Mutations in a minibinder against an EIIA protein

The target is the phosphoenolpyruvate-dependent sugar phosphotransferase system component EIIA 2 from Anaerostipes.

Target sequence: MSKIDIQTVMPQIMGYQITGTERDDVLTEMADFLASMGMVKPTYAKAVIDRENIYPTGICTEPYPVAIPHCERDGVLKTAILVGQTRNNGITFQRIDDTDLNVDAKVIFMLAVDTNQGQLEVISKLMDVIQDEKVVEEIVHAKTCEMIKEIVTNAFMNG

Starting binder sequence: MLKFKRNGKKINLTLLILLIELVIAIFEAKDRGEDTSGLEELFIILKGELTEDDRELFEEKFEKYKEYYKKKKQ

Structure prediction before any mutation:
């Protein structure tokens, strides 16, 4: 644990209110948004979907499940975390720990990290963030993309 | 550390995810012809922190990811 350099990587954190209802549509919607912001290449959606099919990222957290879709850094131009708030009952993802099980993810964290060291650091920090039930609760009930951004940014800085 | 029960056993999901991402970094470095000895040493150390139950799950995920990466290169 102590040998990994976990000195801060300062990702651009963005809040997003998801409109799609199916996993691949949502992954495309979010990846295309990141591409429109100059964070990833246009091919990123396909890369994330392909990886999700092989190594799913659904996590059965409390009080609401989440997902952390990501892929190799090849399509990443700038480090970003896009925090997607879902509607209604969430978006179905297979669980990372057992692909025979699903969760309906209420929050989707799309990770785009431009270095291998930074990716390890971001994922480690994110795992701490999603363990905080208050943070997940606040994201699910946030009223604006800016509120989502502020919640996650504060959790990253304080964690 | 984020932990789950799977088949009545606790797993260290944080460590599992970090190990998978380290494998990706090693594959990418090999593809670029870069030295991987430091990354491989870190991999051995972190893998040694797995419990026996976590190791079984990691090996299952690792084999699946190797197949994915081989296919991507074709």
């Amino acid at each position: 644990m102590s040998k990994i350099d976990i000195q801060t990587v300062m990702p651009q954190i963005m809040g997003y209110q998801i409109t799609g209802t199916e996993r691949d549509d949502v992954l495309t919607e979010m990846a295309d948004f990141l591409a429109s912001m100059g964070m990833v290449k246009p091919t990123y959606a396909k890369a994330v979907i392909d990886r999700e099919n092989i190594y799913p990222t659904g996590i059965c957290t409390e009080p609401y499940p989440v997902a952390i879709p990501h892929c190799e850094r090849d399509g990443v131009l700038k480090t970003a975390i896009l925090v997607g708030q879902t509607r209604n009952n969430g978006i179905t993802f297979q669980r990372i720990d057992d692909t025979d099980l699903n969760v309906d993810a209420k929050v989707i964290f799309m990770l785009a990290v431009d270095t291998n060291q930074g990716q390890l650091e971001v994922i480690s920090k994110l795992m701490d963030v999603i363990q905080d039930e208050k943070v997940v609760e606040e994201i699910v009930h946030a009223k604006t993309c800016e509120m989502i951004k502020e919640i996650v940014t504060n959790a990253f800085m304080n964690g | 550390m984020l932990k789950f029960k799977r088949n009545g056993k606790k797993i260290n999901l944080t460590l599992l995810i970090l190990l998978i991402e380290l494998v990706i970094a090693i594959f990418e470095a090999k593809d670029r012809g870069e030295d991987t000895s430091g990354l491989e040493e870190l991999f051995i150390i972190l893998k040694g922190e797995l419990t026996e139950d976590d190791r079984e799950l990691f090996e299952e995920k690792f084999e699946k990811y190797k197949e994915y990466y081989k296919k991507k290169k074709q």

However plausible they seem, the structures and binding effects described here are computed, not measured.

Problem: Arg32, in the binder's first helix, lies near another positive charge, target Arg73. Is the Arg32→His mutant predicted to bind worse than the parent sequence, here the starting design?

Solution: No, it is predicted to be about equivalent and is not kept. His32 only grazes target Arg73 and Asp74, while binder Glu28 gains a hydrogen bond to the Arg73 backbone. Any relief from repulsion seems to count for little.

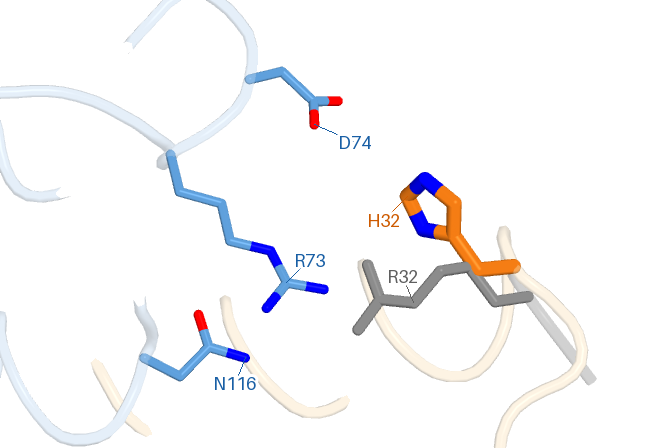
Arg32→His near target Arg73, Asp74 and Asn116, with the old side chain gray, the new one orange and target residues blue. Each close-up shows one of several predicted models, with close polar atoms joined by dashes; a bond that most other predictions lack is treated as absent in the text.

Problem: Binder Ile24, in the first helix, rests against target Glu72. Does the Ile24→Ala mutant gain or lose predicted affinity?

Solution: It gains a great deal of predicted affinity and becomes the parent sequence. Ala24 hardly reaches Glu72, but binder Lys61 and Lys64 make new contacts with target Tyr55, and binder Leu2 meets target Thr61. Removing a bulky, nonpolar group beside charged residues probably lets the binder seat better.

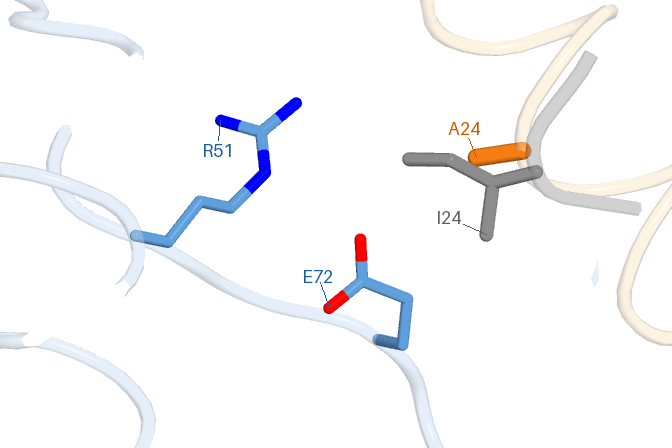
Ile24→Ala beside target Arg51 and Glu72.

Problem: Binder Glu28, in the first helix, touches target Glu72 and forms a salt bridge with Arg73, close to the like charge of Asp74. Does Glu28→Asp compromise modelled binding?

Solution: No, it is a predicted improvement and is carried forward. Asp28 gives up the Glu72 contact, keeps the salt bridge and adds a hydrogen bond to target Asn116. Asp74 remains close, so the benefit likely comes from the shorter side chain placing its carboxylate between two useful partners.

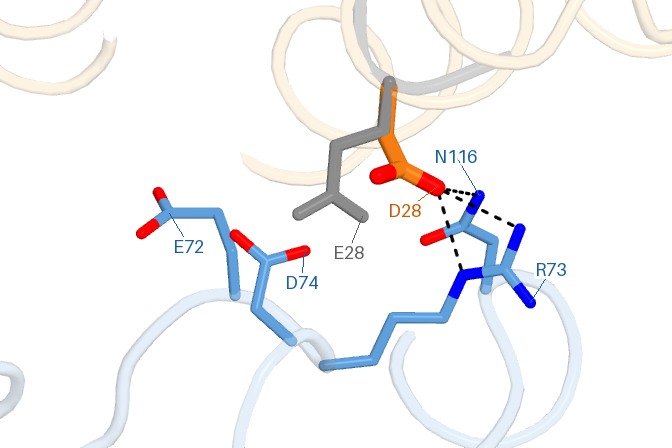
Glu28→Asp among target Glu72, Arg73, Asp74 and Asn116.

Problem: Binder Leu18, in the first helix, lies against Ile123 and Ser124 on a target helix. Is Leu18→Ile harmful or helpful?

Solution: Neither, by prediction, so leucine stays. Ile18 retains the contact with Ser124 but not Ile123. The site appears to tolerate different branching in a hydrophobic side chain of equal size.

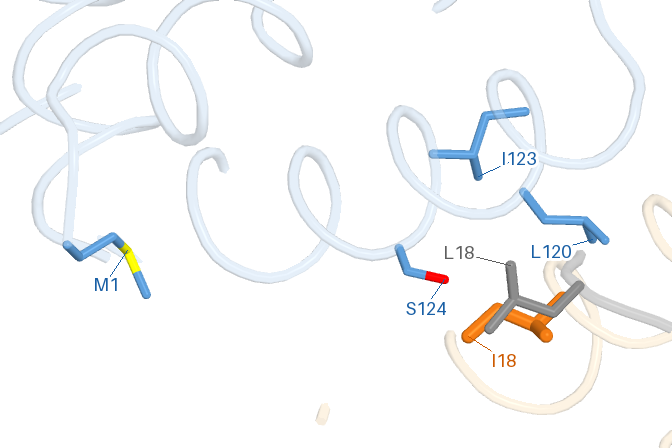
Leu18→Ile near target Leu120, Ile123 and Ser124.

Problem: Binder Asp28 pairs with target Arg73 and hydrogen-bonds to Asn116, while sitting near the negative Asp74. Is the Asp28→Ser mutant expected to bind worse than the parent sequence?

Solution: Yes, it is expected to be worse, and aspartate remains. Ser28 makes only faint contact with Arg73 and Asn116. Losing the salt bridge and hydrogen bond presumably outweighs escaping repulsion from Asp74.

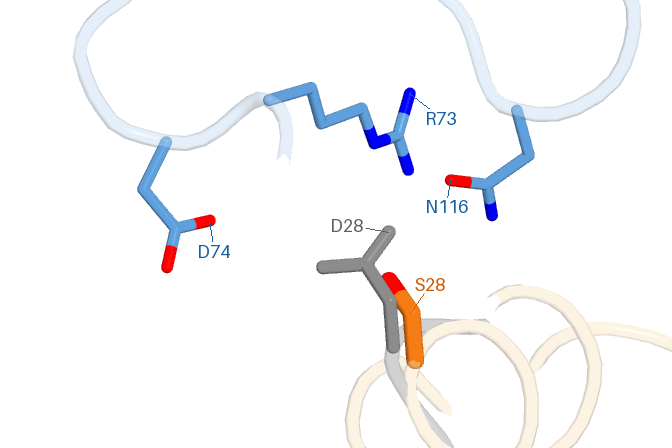
Asp28→Ser with target Arg73, Asp74 and Asn116.

Problem: Binder Leu22, in the first helix, contacts target Leu120. Say whether the Leu22→Met mutant gains or loses affinity.

Solution: Neither; computed affinity is essentially unchanged, and the parent sequence stands. Met22 also contacts Leu120, and binder Ile11 now touches target Asp97. The flexible methionine seems to do much the same job as leucine.

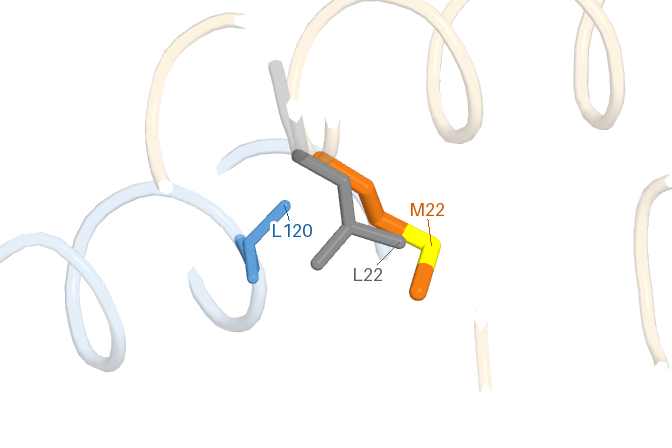
Leu22→Met next to target Leu120.

Problem: Arg6, on the binder's first strand, hydrogen-bonds to the backbone of target Asp97 and forms a salt bridge with Asp98 in the same loop. Does Arg6→His compromise binding?

Solution: No, it roughly matches the parent sequence in the model and is not adopted. His6 preserves the backbone bond and leans on Asp98 without a salt bridge, while binder Leu2 loses touch with target Ile130. This suggests that the charge pair is dispensable.

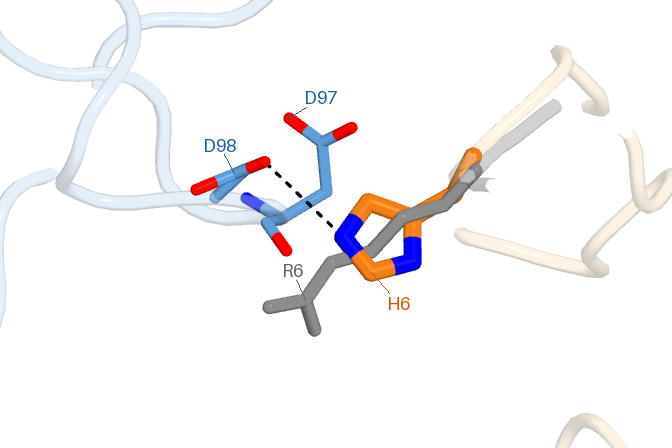
Arg6→His beside target Asp97 and Asp98.

Problem: Binder Lys61, in the third helix, lies against target Tyr55, shares a backbone hydrogen bond with it, and also bonds to the backbone of target Ile96. Is Lys61→Arg harmful or helpful?

Solution: Apparently neither, as predicted binding is similar, and lysine is retained. Arg61 still touches Tyr55 and bonds to Ile96, but trades the Tyr55 hydrogen bond for one to the backbone of target Asp97. The exchange probably evens out.

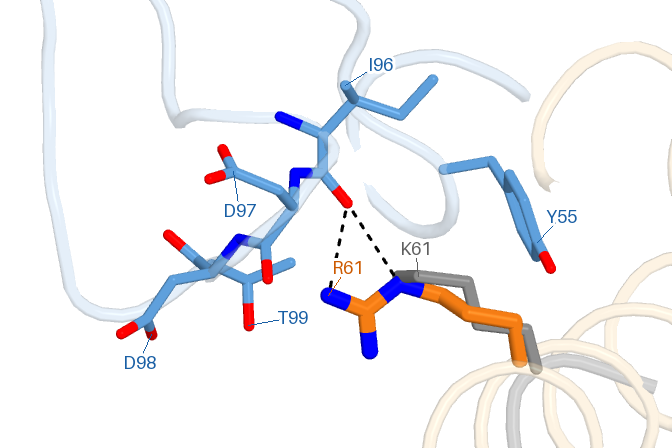
Lys61→Arg near target Tyr55, Ile96 and Asp97.

Problem: Binder Glu49, in the second helix, just brushes target Met1. Is the Glu49→Asp mutant worse at binding than the parent sequence?

Solution: No, the two are computed to be about equivalent, and Glu49 stays. Asp49 has no lasting contact with the target, so this position likely contributes little.

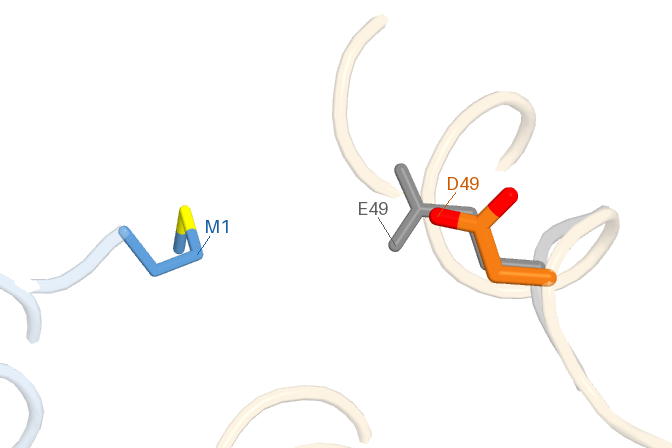
Glu49→Asp with target Met1.

Problem: Binder Leu18 touches target Ile123 and Ser124. Binder Arg32 now rests against target Arg73 and pairs with Asp74, while Glu34, in a binder loop, forms a salt bridge with Arg73. Does Leu18→Asn + Arg32→Tyr + Glu34→Gln gain or lose affinity?

Solution: It loses predicted affinity and is set aside. Asn18 hydrogen-bonds to Ser124, Tyr32 lies against Arg73, and Gln34 has no stable partner on the target. Lost salt bridges and lost hydrophobic packing are both plausible causes, but their effects cannot be separated.

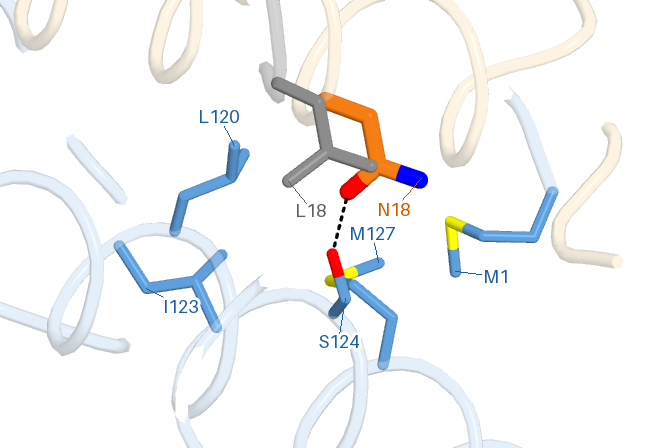
Leu18→Asn among target Leu120, Ile123, Ser124 and Met127.

Problem: Binder Ile20, in the first helix, sits against target Tyr55. Does Ile20→Tyr compromise binding relative to the parent sequence?

Solution: Yes, it severely compromises predicted binding and is discarded. Tyr20 finds no consistent contact with the target. Contacts from the binder's third helix also change: Tyr65 switches its hydrogen bond from target Glu72 to Arg51, and Tyr69 takes over at Glu72. Binder Lys64 and Tyr68 leave target Ile54 and Arg51, respectively. The new ring is probably too large for the space.

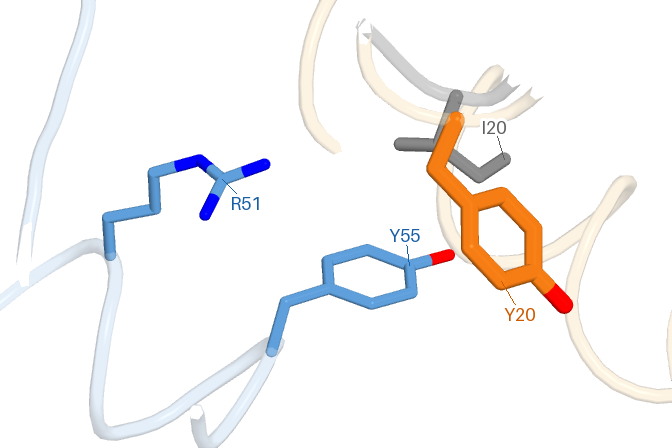
Ile20→Tyr near target Arg51 and Tyr55.

Problem: Binder Leu22 touches target Leu120. In the binder's third helix, Tyr65 contacts target Tyr55 and hydrogen-bonds to Glu72, whereas binder Tyr69 has no regular target partner. Is Leu22→His + Tyr65→Ile + Tyr69→Phe harmful or helpful?

Solution: Helpful, according to the prediction, and this mutant becomes the parent sequence. His22 and Ile65 maintain contact with Leu120 and Tyr55, respectively, and Phe69 meets Glu72. Binder Asp28, Leu57 and Lys71 gain packing against target Glu72, Asp97 and Ile54, in that order, while binder Lys72 loses its packing against Glu72. A better fit of the third helix may outweigh the lost hydrogen bond, though no single mutation can take the credit.

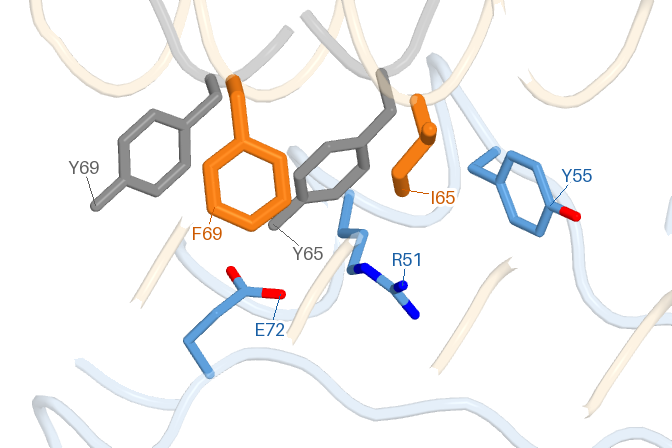
Tyr65→Ile + Tyr69→Phe with target Arg51, Tyr55 and Glu72.

Problem: Binder Glu21, in the first helix, forms a salt bridge with target Arg51, hydrogen-bonds to His70, and nestles against His70 and Ile123. Is the Glu21→Ser mutant worse at binding than the parent sequence?

Solution: Yes, it is modelled as far worse, so glutamate stays. Ser21 merely skims target Leu120 and Ile123, and binder Lys61 and Lys71 lose packing against target Asp97 and Ile54. Short, neutral serine apparently cannot replace a central polar anchor.

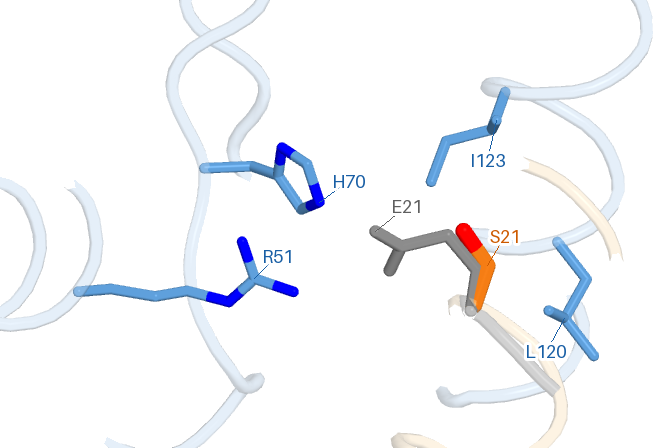
Glu21→Ser among target Arg51, His70, Leu120 and Ile123.

Problem: Binder Ile20 contacts target Tyr55, and Leu39, in the binder's second helix, grazes target Gln117 and Leu120. Binder Tyr68, in the third helix, rests on target Arg51, Ile54 and Glu72, hydrogen-bonding to the last. Does Ile20→Val + Leu39→Phe + Tyr68→Glu gain or lose affinity?

Solution: It suffers a large loss of computed affinity and is dropped. Val20 still meets Tyr55, and Phe39 lies against target Asn116, Gln117 and Leu120, but Glu68 retains only Ile54. Among other shifts, binder Leu18 leaves target Ile123. Swapping a ring for a negative charge near Glu72 is a likely cause, although that mutation is not tested alone.

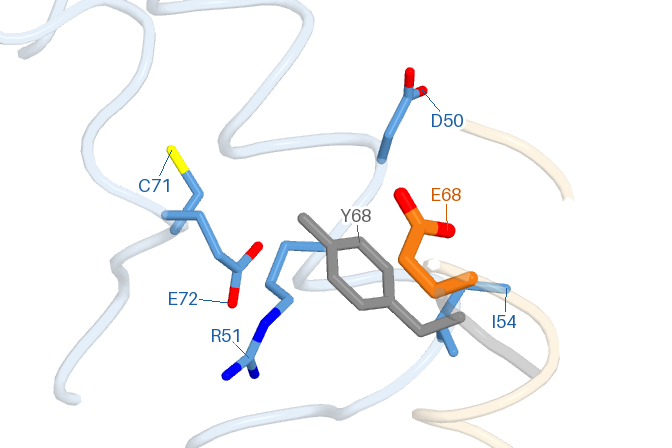
Tyr68→Glu near target Asp50, Arg51, Ile54 and Glu72.

Problem: Binder Ala24 now makes only glancing contact with target Arg51. Does Ala24→Lys compromise binding?

Solution: Yes, predicted binding falls sharply, and alanine is kept. Lys24 presses against target Arg51 and Tyr55, bringing positive charges together, and binder Ile20, Asp28 and Leu57 each lose a contact. Since isoleucine also fares far worse than alanine here, crowding is the likely shared problem, with repulsion adding to it for lysine.

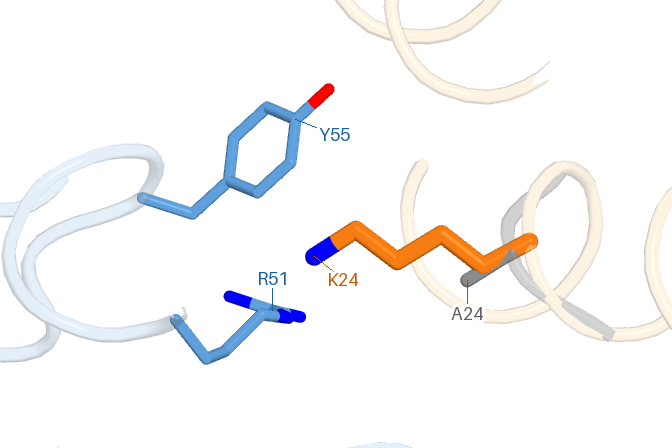
Ala24→Lys beside target Arg51 and Tyr55.

Problem: Binder Lys5, on the first strand, has no persistent target contact. Binder Leu39 brushes target Gln117 and Leu120, and binder Lys64, in the third helix, touches target Tyr55. Is Lys5→Arg + Leu39→Phe + Lys64→Gln harmful or helpful?

Solution: Neither, as modelled, so the parent sequence stands. Arg5 remains unengaged, Gln64 keeps Tyr55, and Phe39 again meets target Asn116, Gln117 and Leu120. Losses elsewhere, including the salt bridge from binder Arg6 to target Asp98, may offset that packing. Phe39 alone therefore seems unlikely to explain the large loss in the earlier mutant containing it.

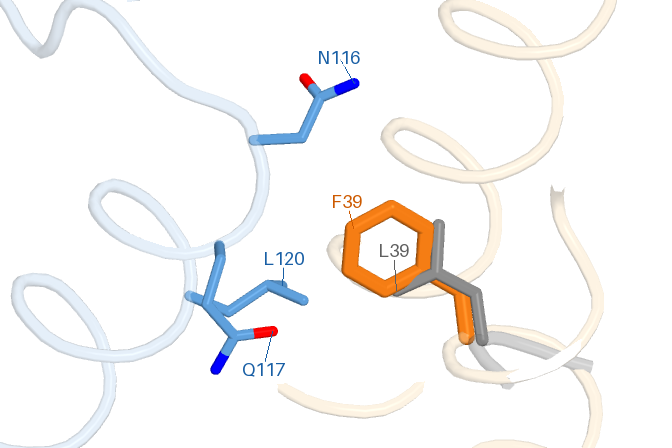
Leu39→Phe with target Asn116, Gln117 and Leu120.

The best design overall carries Leu22→His + Ile24→Ala + Glu28→Asp + Tyr65→Ile + Tyr69→Phe. It is predicted to bind far better than the starting design, and its interface is modelled with confidence.

Final binder sequence: MLKFKRNGKKINLTLLILLIEHVAAIFDAKDRGEDTSGLEELFIILKGELTEDDRELFEEKFEKIKEYFKKKKQ

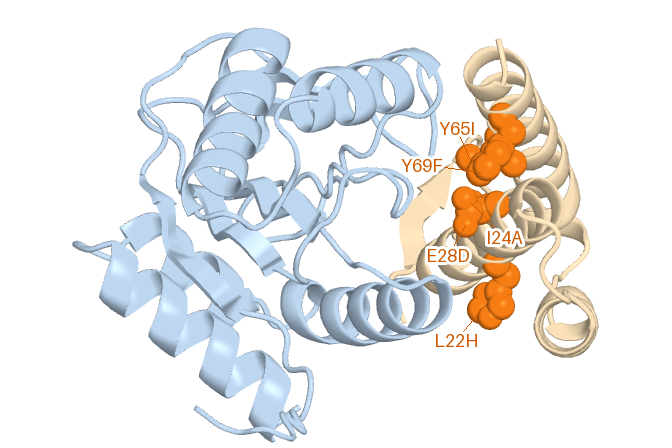
The final complex, with the target pale blue, the binder pale orange and side chains that differ from the start as orange spheres.

Against this target, the predictions favor a first helix that combines well-placed acids with closely fitted nonpolar side chains. Binder Glu21 engages target Arg51 and His70, and binder Asp28 links target Arg73 and Asn116. Position 24 does best with a small residue such as alanine, and position 20 suits isoleucine against target Tyr55. Binder Leu13, Thr14, Ile17 and Leu18 cover the hydrophobic surface around target Ile96, Ile123 and Met127, though of these only position 18 is varied.

On the binder's third helix, the favored arrangement puts Ile65 against target Tyr55 and the rings of binder Tyr68 and Phe69 around target Glu72. Similar side chains appear interchangeable at binder positions 18, 22, 49 and 61. The predictions argue against bulk or positive charge at 24, tyrosine at 20, and serine in place of either anchoring acid. Less certainly, because the evidence comes from combined mutations, they also discourage an acid at 68 and making position 18 polar while removing the charges at 32 and 34.